The phosphoribosyl-ATP pyrophosphohydrolase of Alcanivorax poses a mixed chemical problem for a binder. At the site considered here, helices bearing both glutamates and hydrophobic side chains lie beside a loop rich in basic residues, so one partner has to accommodate opposite charges as well as nonpolar surface. Mutants of a nanobody (VHH) against this site were each made from the running best and compared with it. All structures and binding effects were computed, and experiments might show otherwise.

Target sequence: MAIKSNNSNFHRVAEFHRAFSLPVEPQPVVPDDATVRLRLALLLEEFYELVEATCQEVSEGQRKFLMTLAQAREQLEELEGFQVDLVEVADALTDINYVTYGAGHTFGIDLNACCKEVHRSNMSKLGADGQPVKDERGKVLKGPAYSPPSLAQVLANQAGGAE

Starting nanobody sequence: QVQLVETGGGLVQPGGSLRLSCTASGYIIFFYEMNWVRQAPGKGLEWLSLIEAGRNITSYADSVKGRFTISRDNAKNTLYLQMNSLQPDDTAVYFCAREKRDHGGMFSGDMDHWGQGTQVTVSS

Modelled complex:
């Protein structure tokens, strides 16, 4: 099976964004400060989650590091007046992706297969009419076809499938 | 290991106040949406309030809006619920709950960890 590596994960995220009324801008644009802050916050939170995943019991040094991330996250909420250079943003985001795939290869994790499975799960949240349904808190409810991601199975398939 | 431990419940007269605490261990509460939920005798779970991950943005159920205040202290890794103007129908077991992270930078609405709960009784 051949997978086109140049657009499949980025396209999946765009599909998710459209389905859940999140931005998919057709041309380069500098968004407002709140949106810039949100995108930076999301990356920091995913990095926090990665650090958490690297140990099942947190050492004193790891706990101090996680608290430092919490302080940085809190300071980020106070940032204003972003002066965005889109070329530098594109370079930085590209480097983040490159290093992330480097980590995937280092752990032996097929991140394309993982992204495909996570995307399948995210899209399975849609209701029977193909639209998201929200509860009173504004949270997306799980549609009738919802199933959680099975990343354990993706990893198991890699171990059995390395022929 | 993630643990949530509630304290601060007790007996209070109508019109009184209590502050509940929820001390978390095994994770940093600032990175999660944290919730308060209660269960009155013979009733189902009632969502009360949340505080957003990484922000001091809060939401409340209509039944407690204006009377209850959710907050957190990151240095102590502790969530709070200040309850004012308590009435007999506020009698319940109160739980703090951590909301499961979802993909794409969202939170799922499902709770993945719960405290054991603390009893609040409002009676004359």
């Amino acid at each position: 099976m051949a997978i086109k590596s140049n657009n499949s994960n980025f396209h999946r995220v765009a599909e998710f964004h459209r389905a859940f009324s999140l931005p998919v801008e057709p041309q380069p644009v500098v968004p407002d400060d709140a949106t810039v802050r949100l995108r930076l916050a999301l990356l920091l939170e995913e990095f926090y989650e990665l650090v958490e995943a690297t140990c099942q019991e947190v050492s004193e040094g790891q706990r101090k590091f996680l608290m430092t991330l919490a302080q940085a996250r809190e300071q980020l909420e106070e940032l204003e007046g972003f002066q965005v250079d889109l070329v530098e943003v594109a370079d930085a985001l590209t480097d983040i992706n490159y290093v992330t795939y480097g980590a995937g290869h280092t752990f032996g994790i097929d991140l394309n297969a993982c992204c495909k499975e996570v995307h399948r799960s995210n899209m399975s949240k849609l209701g029977a009419d193909g639209q998201p349904v929200k509860d009173e808190r504004g949270k997306v409810l799980k549609g009738p076809a919802y199933s959680p991601p099975s990343l354990a199975q993706v990893l198991a398939n890699q171990a059995g499938g390395a022929e | 290991q993630v643990q949530l431990v509630e304290t601060g419940g007790g007996l209070v007269q109508p019109g009184g106040s209590l502050r509940l605490s929820c001390t978390a261990s095994g994770y940093i509460i600032f990175f999660y949406e944290m919730n308060w939920v209660r269960q009155a005798p013979g009733k189902g779970l009632e969502w009360l309030s949340l505080i957003e991950a990484g922000r001091n943005i809060t939401s409340y159920a209509d039944s407690v809006k204006g009377r209850f205040t959710i907050s957190r202290d990151n240095a102590k890794n502790t969530l709070y619920l200040q309850m004012n103007s308590l009435q007999p129908d506020d009698t319940a077991v109160y739980f703090c709950a951590r909301e499961k992270r979802d993909h794409g930078g969202m939170f799922s609405g499902d709770m993945d960890h719960w405290g054991q709960g603390t009893q609040v009784t409002v009676s004359s």

Residues are numbered sequentially along each chain, not by an antibody scheme.

## H103Q

Following H103Q, the complex was predicted to hold together as before. In CDR3, histidine had rested against target V118 and P149, while glutamine kept V118 and exchanged P149 for N122. The trade appeared even, and the starting design remained the running best.

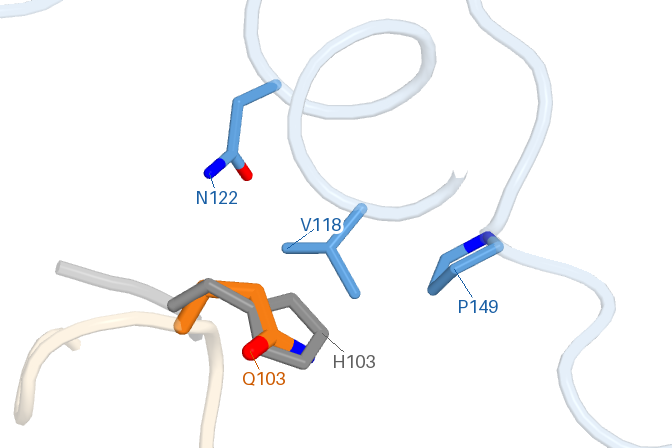
H103Q is shown with the old side chain in gray, the new one in orange, and target V118, N122 and P149 in blue. In every panel, a dashed line is a polar contact in that particular model; the text follows the consensus of the predictions, so the two can differ.

## F30N+E33Y+R55E

When F30N+E33Y+R55E was introduced, the predicted verdict for binding was severe impairment. In CDR1, F30 had lain against target A70, R73 and E74, and E33 had formed a salt bridge with target K139. R55 in CDR2 had touched target E77. None of the new residues could be placed reliably. Loss of aromatic surface, loss of an ion pair and repulsion from E77 were all plausible causes, but they could not be separated. The mutant was dropped.

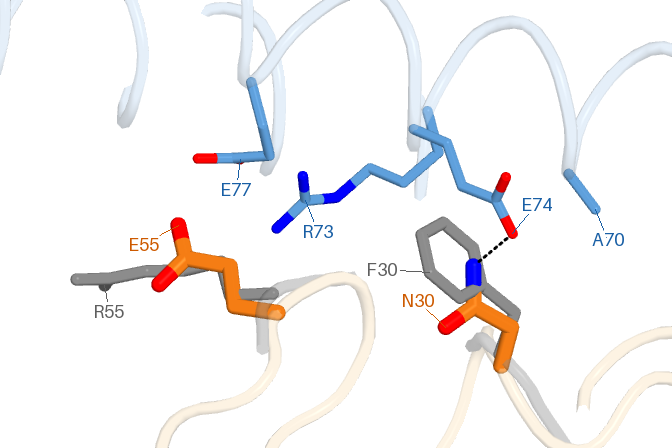
F30N and R55E are shown with target A70, R73, E74 and E77.

## H103I

Once H103I was made, the modelled interaction stayed about level with the running best. Like glutamine, isoleucine contacted target V118 and N122, and elsewhere the backbone of binder G109 lost its hydrogen bond to target R137. Position 103 thus seemed to accept polar and aliphatic side chains alike. Histidine was retained.

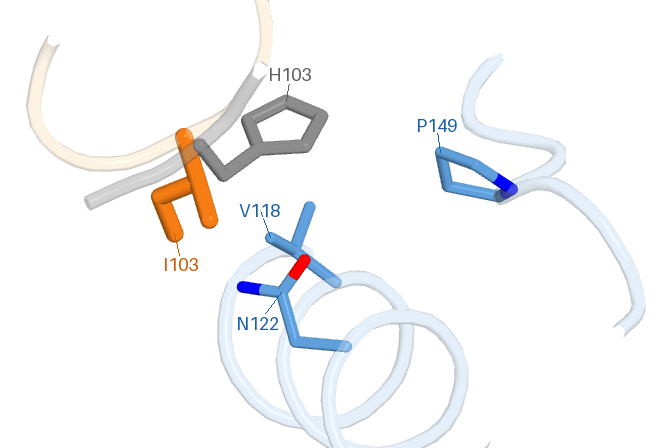
H103I is shown with target V118, N122 and P149.

## F31Y

Owing to F31Y, the complex was predicted to weaken. This CDR1 phenylalanine had nestled among target E45, Y48, L69, A70 and R73. The tyrosine's position was uncertain, so it could only be inferred that the enclosed site had no room or no partner for a hydroxyl. The change was rejected.

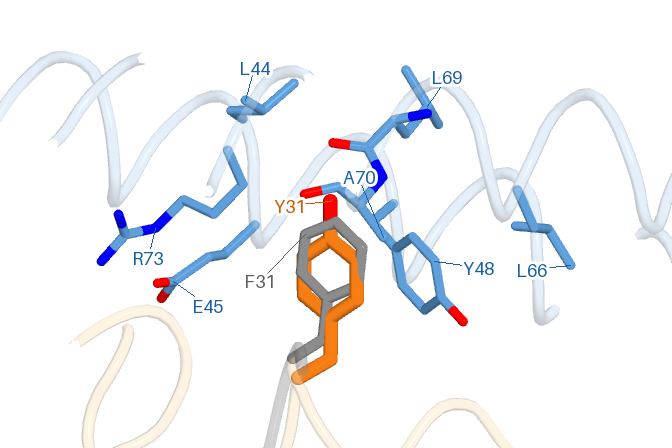
F31Y is shown with target L44, E45, Y48, L66, L69, A70 and R73.

## Y27R+K100E+M106V

When Y27R+K100E+M106V was introduced, the computed verdict for binding was improvement. In CDR1, Y27 had only grazed target Y48 and E52, whereas arginine formed a salt bridge with E52. In CDR3, K100 had lacked a steady partner, and glutamate paired with target K142, complementing the basic loop. Residue 106 left target F16 to lie against V140, with a hydrogen bond between the two backbones.

Nearby, binder F107 gained contacts with target F16, F20 and K125, while binder H103 and G109 lost their links to V118 and R137, respectively. No single change could be credited, and all three entered the running best.

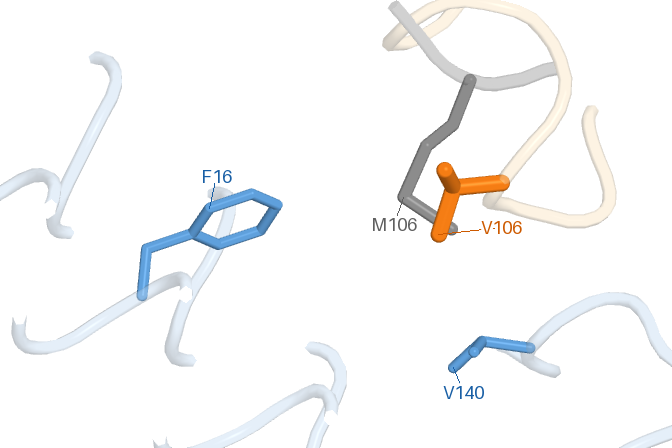
M106V is shown with target F16 and V140.

## S108R

Once S108R was made, the predicted interaction was strengthened. This CDR3 serine had hydrogen-bonded to target R137, touched K139 and paired backbones with V140. Arginine kept that pairing, formed a salt bridge with target D135 and leaned on L141, while the backbone of binder G105 gained a hydrogen bond to K139.

These gains apparently outweighed the like charge now close to R137 and the loss of salt bridges from binder E33 to K139 and binder E99 to R137. The mutant became the running best.

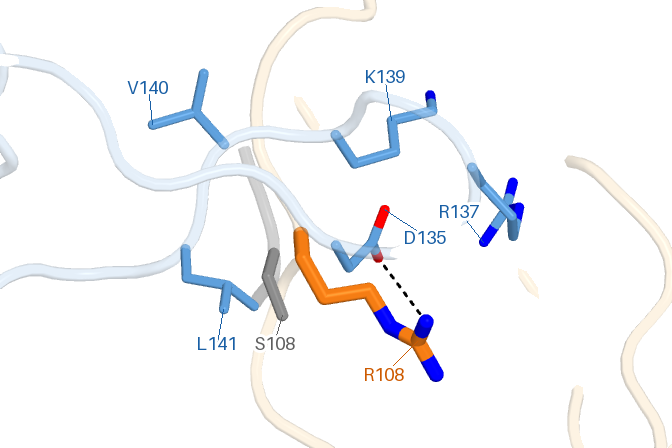
S108R is shown with target D135, R137, K139, V140 and L141.

## G105Y

As a result of G105Y, the complex was predicted neither to gain nor to lose appreciable strength. In place of glycine's backbone hydrogen bond to target K139, this CDR3 tyrosine contacted target L38, L42 and E45 and hydrogen-bonded to E45 and R73. Binder I28 and G54 gained contacts with target Y48 and R73, respectively, and binder Y32 lost its hydrogen bond to E52. The contacts did not explain why so much added surface brought no benefit. Glycine was retained.

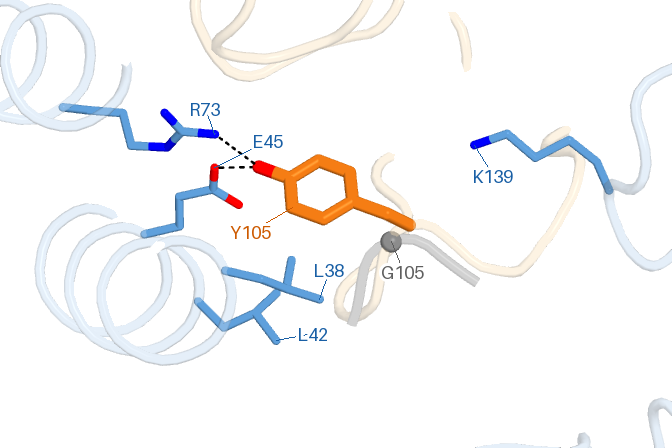
G105Y is shown with target L38, L42, E45, R73 and K139.

## R108I

When R108I was introduced, the predicted verdict for binding was impairment. Isoleucine lay against target K125 and V140 but lacked the salt bridge to D135, the backbone pairing with V140 and the contact with L141. Among other shifts, binder V106 left target L22, and binder E33 and E99 recovered their salt bridges. Those recoveries seemingly could not replace arginine's hold on the loop, and R108 stayed.

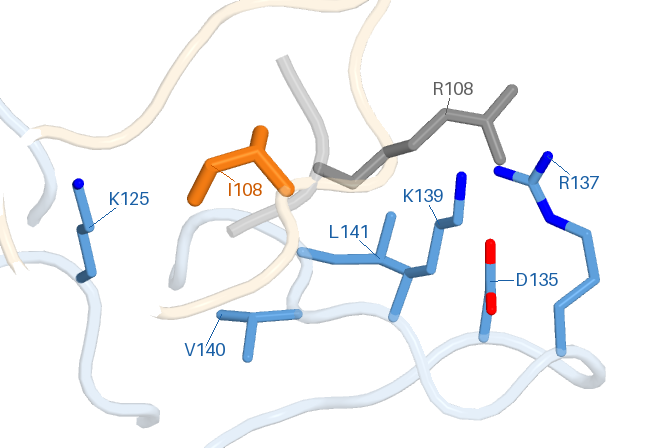
R108I is shown with target K125, D135, R137, K139, V140 and L141.

## F107D

Once F107D was made, the modelled interaction was undermined. This CDR3 phenylalanine had sat among target F16, F20, K125 and V140. Aspartate instead formed a salt bridge with target K139 and a backbone hydrogen bond with V140, while binder V106 lost its own bond to V140. An ion pair was probably poor compensation for removing a ring from a largely nonpolar patch. The mutant was discarded.

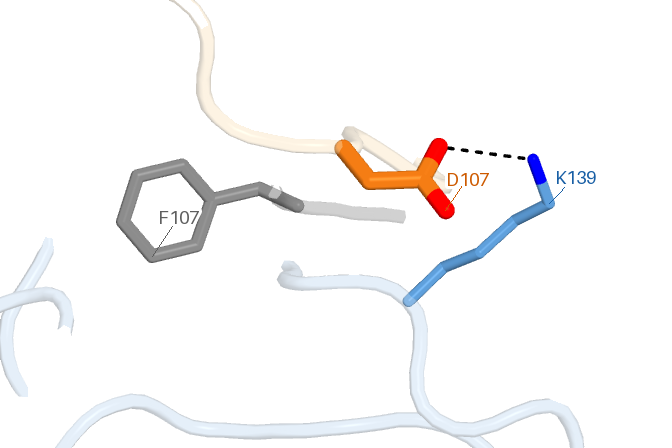
F107D is shown with target K139, with the old binder laid onto the new pose.

## G104Y

Following G104Y, the complex was predicted to strengthen. Glycine at this CDR3 position had scarcely reached target L42, whereas tyrosine lay against target F16 and N122 and hydrogen-bonded to N122. Binder I28 and G54 regained their contacts with target Y48 and R73, and binder G105 lost its bond to K139.

G105Y had restored the same I28 and G54 contacts without benefit, so the gain more likely came from placing a ring with a polar tip beside an aromatic residue and an amide. The change was carried forward.

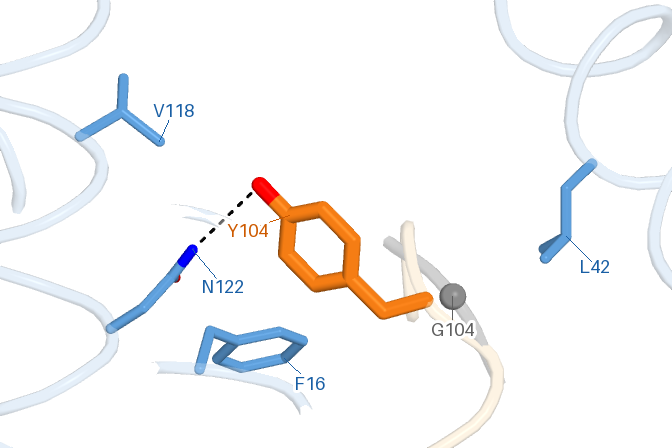
G104Y is shown with target F16, L42, V118 and N122.

## V106M

When V106M was introduced, the computed verdict for binding was essentially no change. Methionine, the starting residue, kept valine's contacts with target F20 and L22 and its backbone hydrogen bond with V140, losing only the packing against V140. Either hydrophobic side chain seemed adequate in this background, and valine remained.

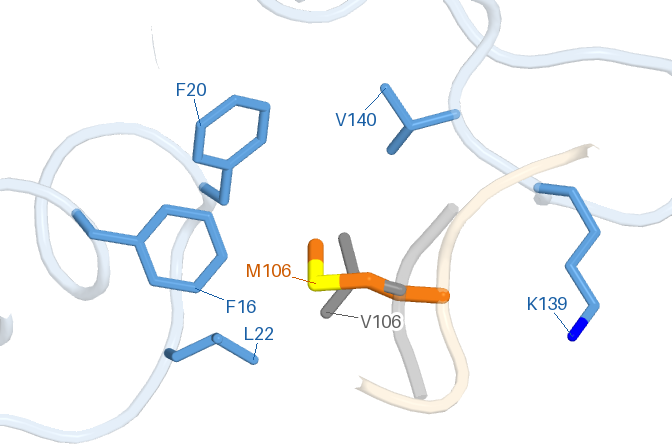
V106M is shown with target F16, F20, L22, K139 and V140.

## R27Y

Once R27Y was made, the predicted interaction was strengthened. The salt bridge with target E52 disappeared, and the restored tyrosine only brushed target Y48 and E52, so the contacts did not account for the result. It suggested that the earlier triple mutant had benefited from its CDR3 changes, although the background had since altered. This mutant became the running best.

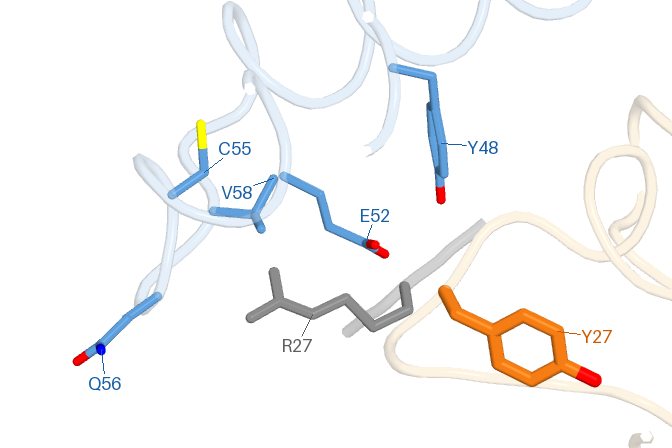
R27Y is shown with target Y48, E52, C55, Q56 and V58.

## R55K

Following R55K, the complex was expected to stay about as stable as before. Lysine touched target E77 as arginine had and preserved the positive charge in CDR2. The running best was unchanged.

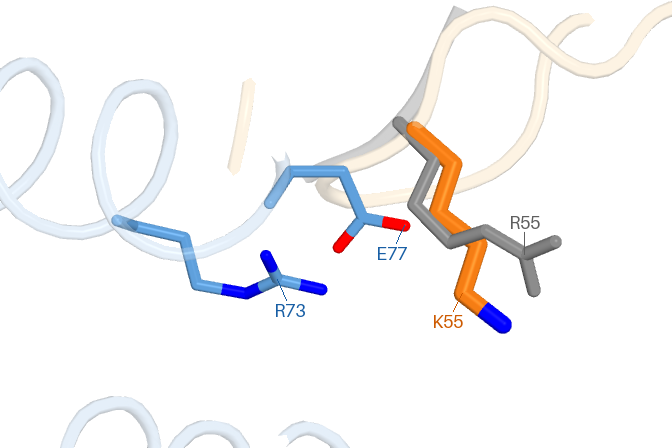
R55K is shown with target R73 and E77.

## R108P

When R108P was introduced, the predicted verdict for binding was impairment. Proline contacted target K139, V140 and L141 but made neither the salt bridge to D135 nor the backbone hydrogen bond with V140. Binder V106 also lost its packing against F20 and V140, although binder E33 paired with K139 again. Proline has no charge or amide hydrogen and restricts the backbone, any of which could have loosened the fit to the loop. Arginine was retained.

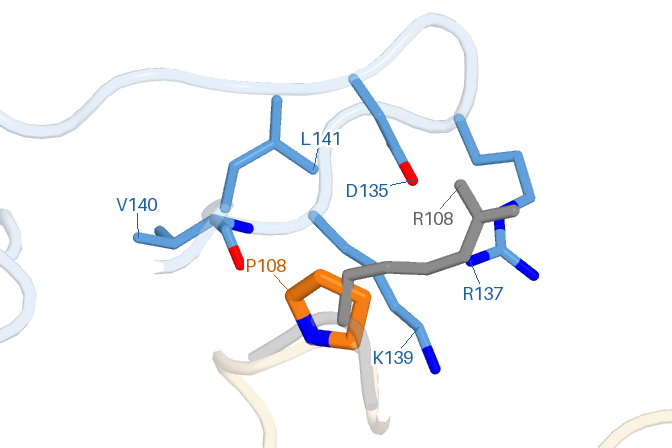
R108P is shown with target D135, R137, K139, V140 and L141.

## R55N

Once R55N was made, the modelled interaction was preserved much as in the running best. Neutral asparagine still touched target E77, suggesting that position 55 did not need a positive charge. The change was not carried forward.

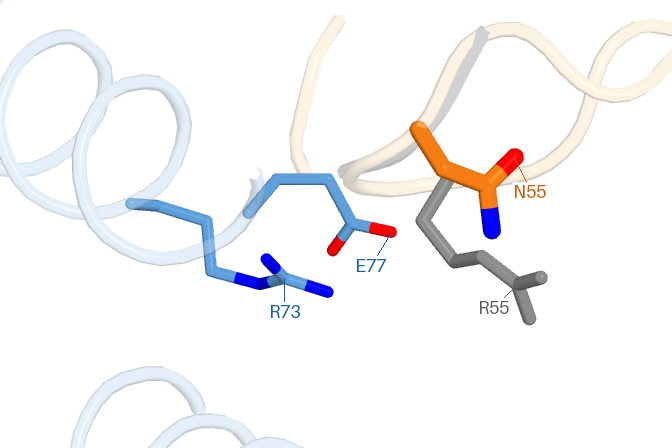
R55N is shown with target R73 and E77.

## Final design and target preferences

The best design overall was the starting nanobody with K100E+G104Y+M106V+S108R. Its predicted binding was far better than that of the start, and its interface was modelled with moderate confidence.

Final sequence: QVQLVETGGGLVQPGGSLRLSCTASGYIIFFYEMNWVRQAPGKGLEWLSLIEAGRNITSYADSVKGRFTISRDNAKNTLYLQMNSLQPDDTAVYFCAREERDHYGVFRGDMDHWGQGTQVTVSS

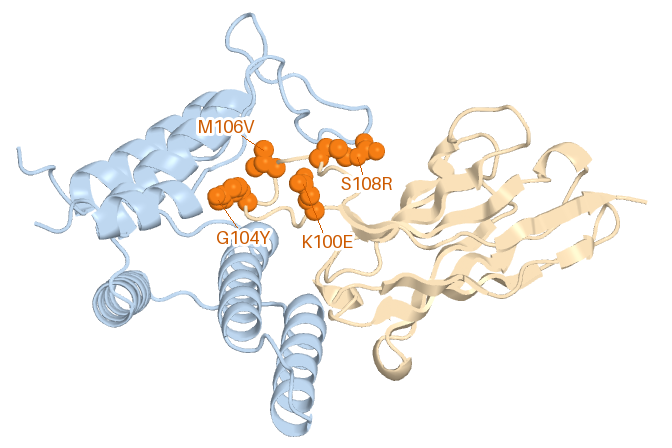
The whole final complex is shown with the target in pale blue, the binder in pale orange, and side chains that differ from the start as orange spheres.

The predictions favored aromatic side chains against the target's helices: phenylalanine at binder position 31 beside Y48 and L69, phenylalanine at 107 against F16 and F20, and tyrosine at 104 reaching F16 and N122. Along the target's loop, they favored arginine at binder position 108, the only residue tried there that paired with D135, together with backbone hydrogen bonds from 106 and 108 to V140. Binder E100 and D110 met target K142, binder R101 met target E46 and E49, and binder F30 covered the helix near A70, although none of these was tested alone.

There was latitude at binder positions 55 (arginine, lysine or asparagine), 105 (glycine or tyrosine), 106 (valine or methionine) and, in the starting background, 103. The predictions argued against a hydroxyl at 31, aspartate at 107, isoleucine or proline at 108, and the combination F30N+E33Y+R55E. They also gave no reason to pursue salt bridges for their own sake, since tyrosine was preferred at 27 to an arginine that formed one.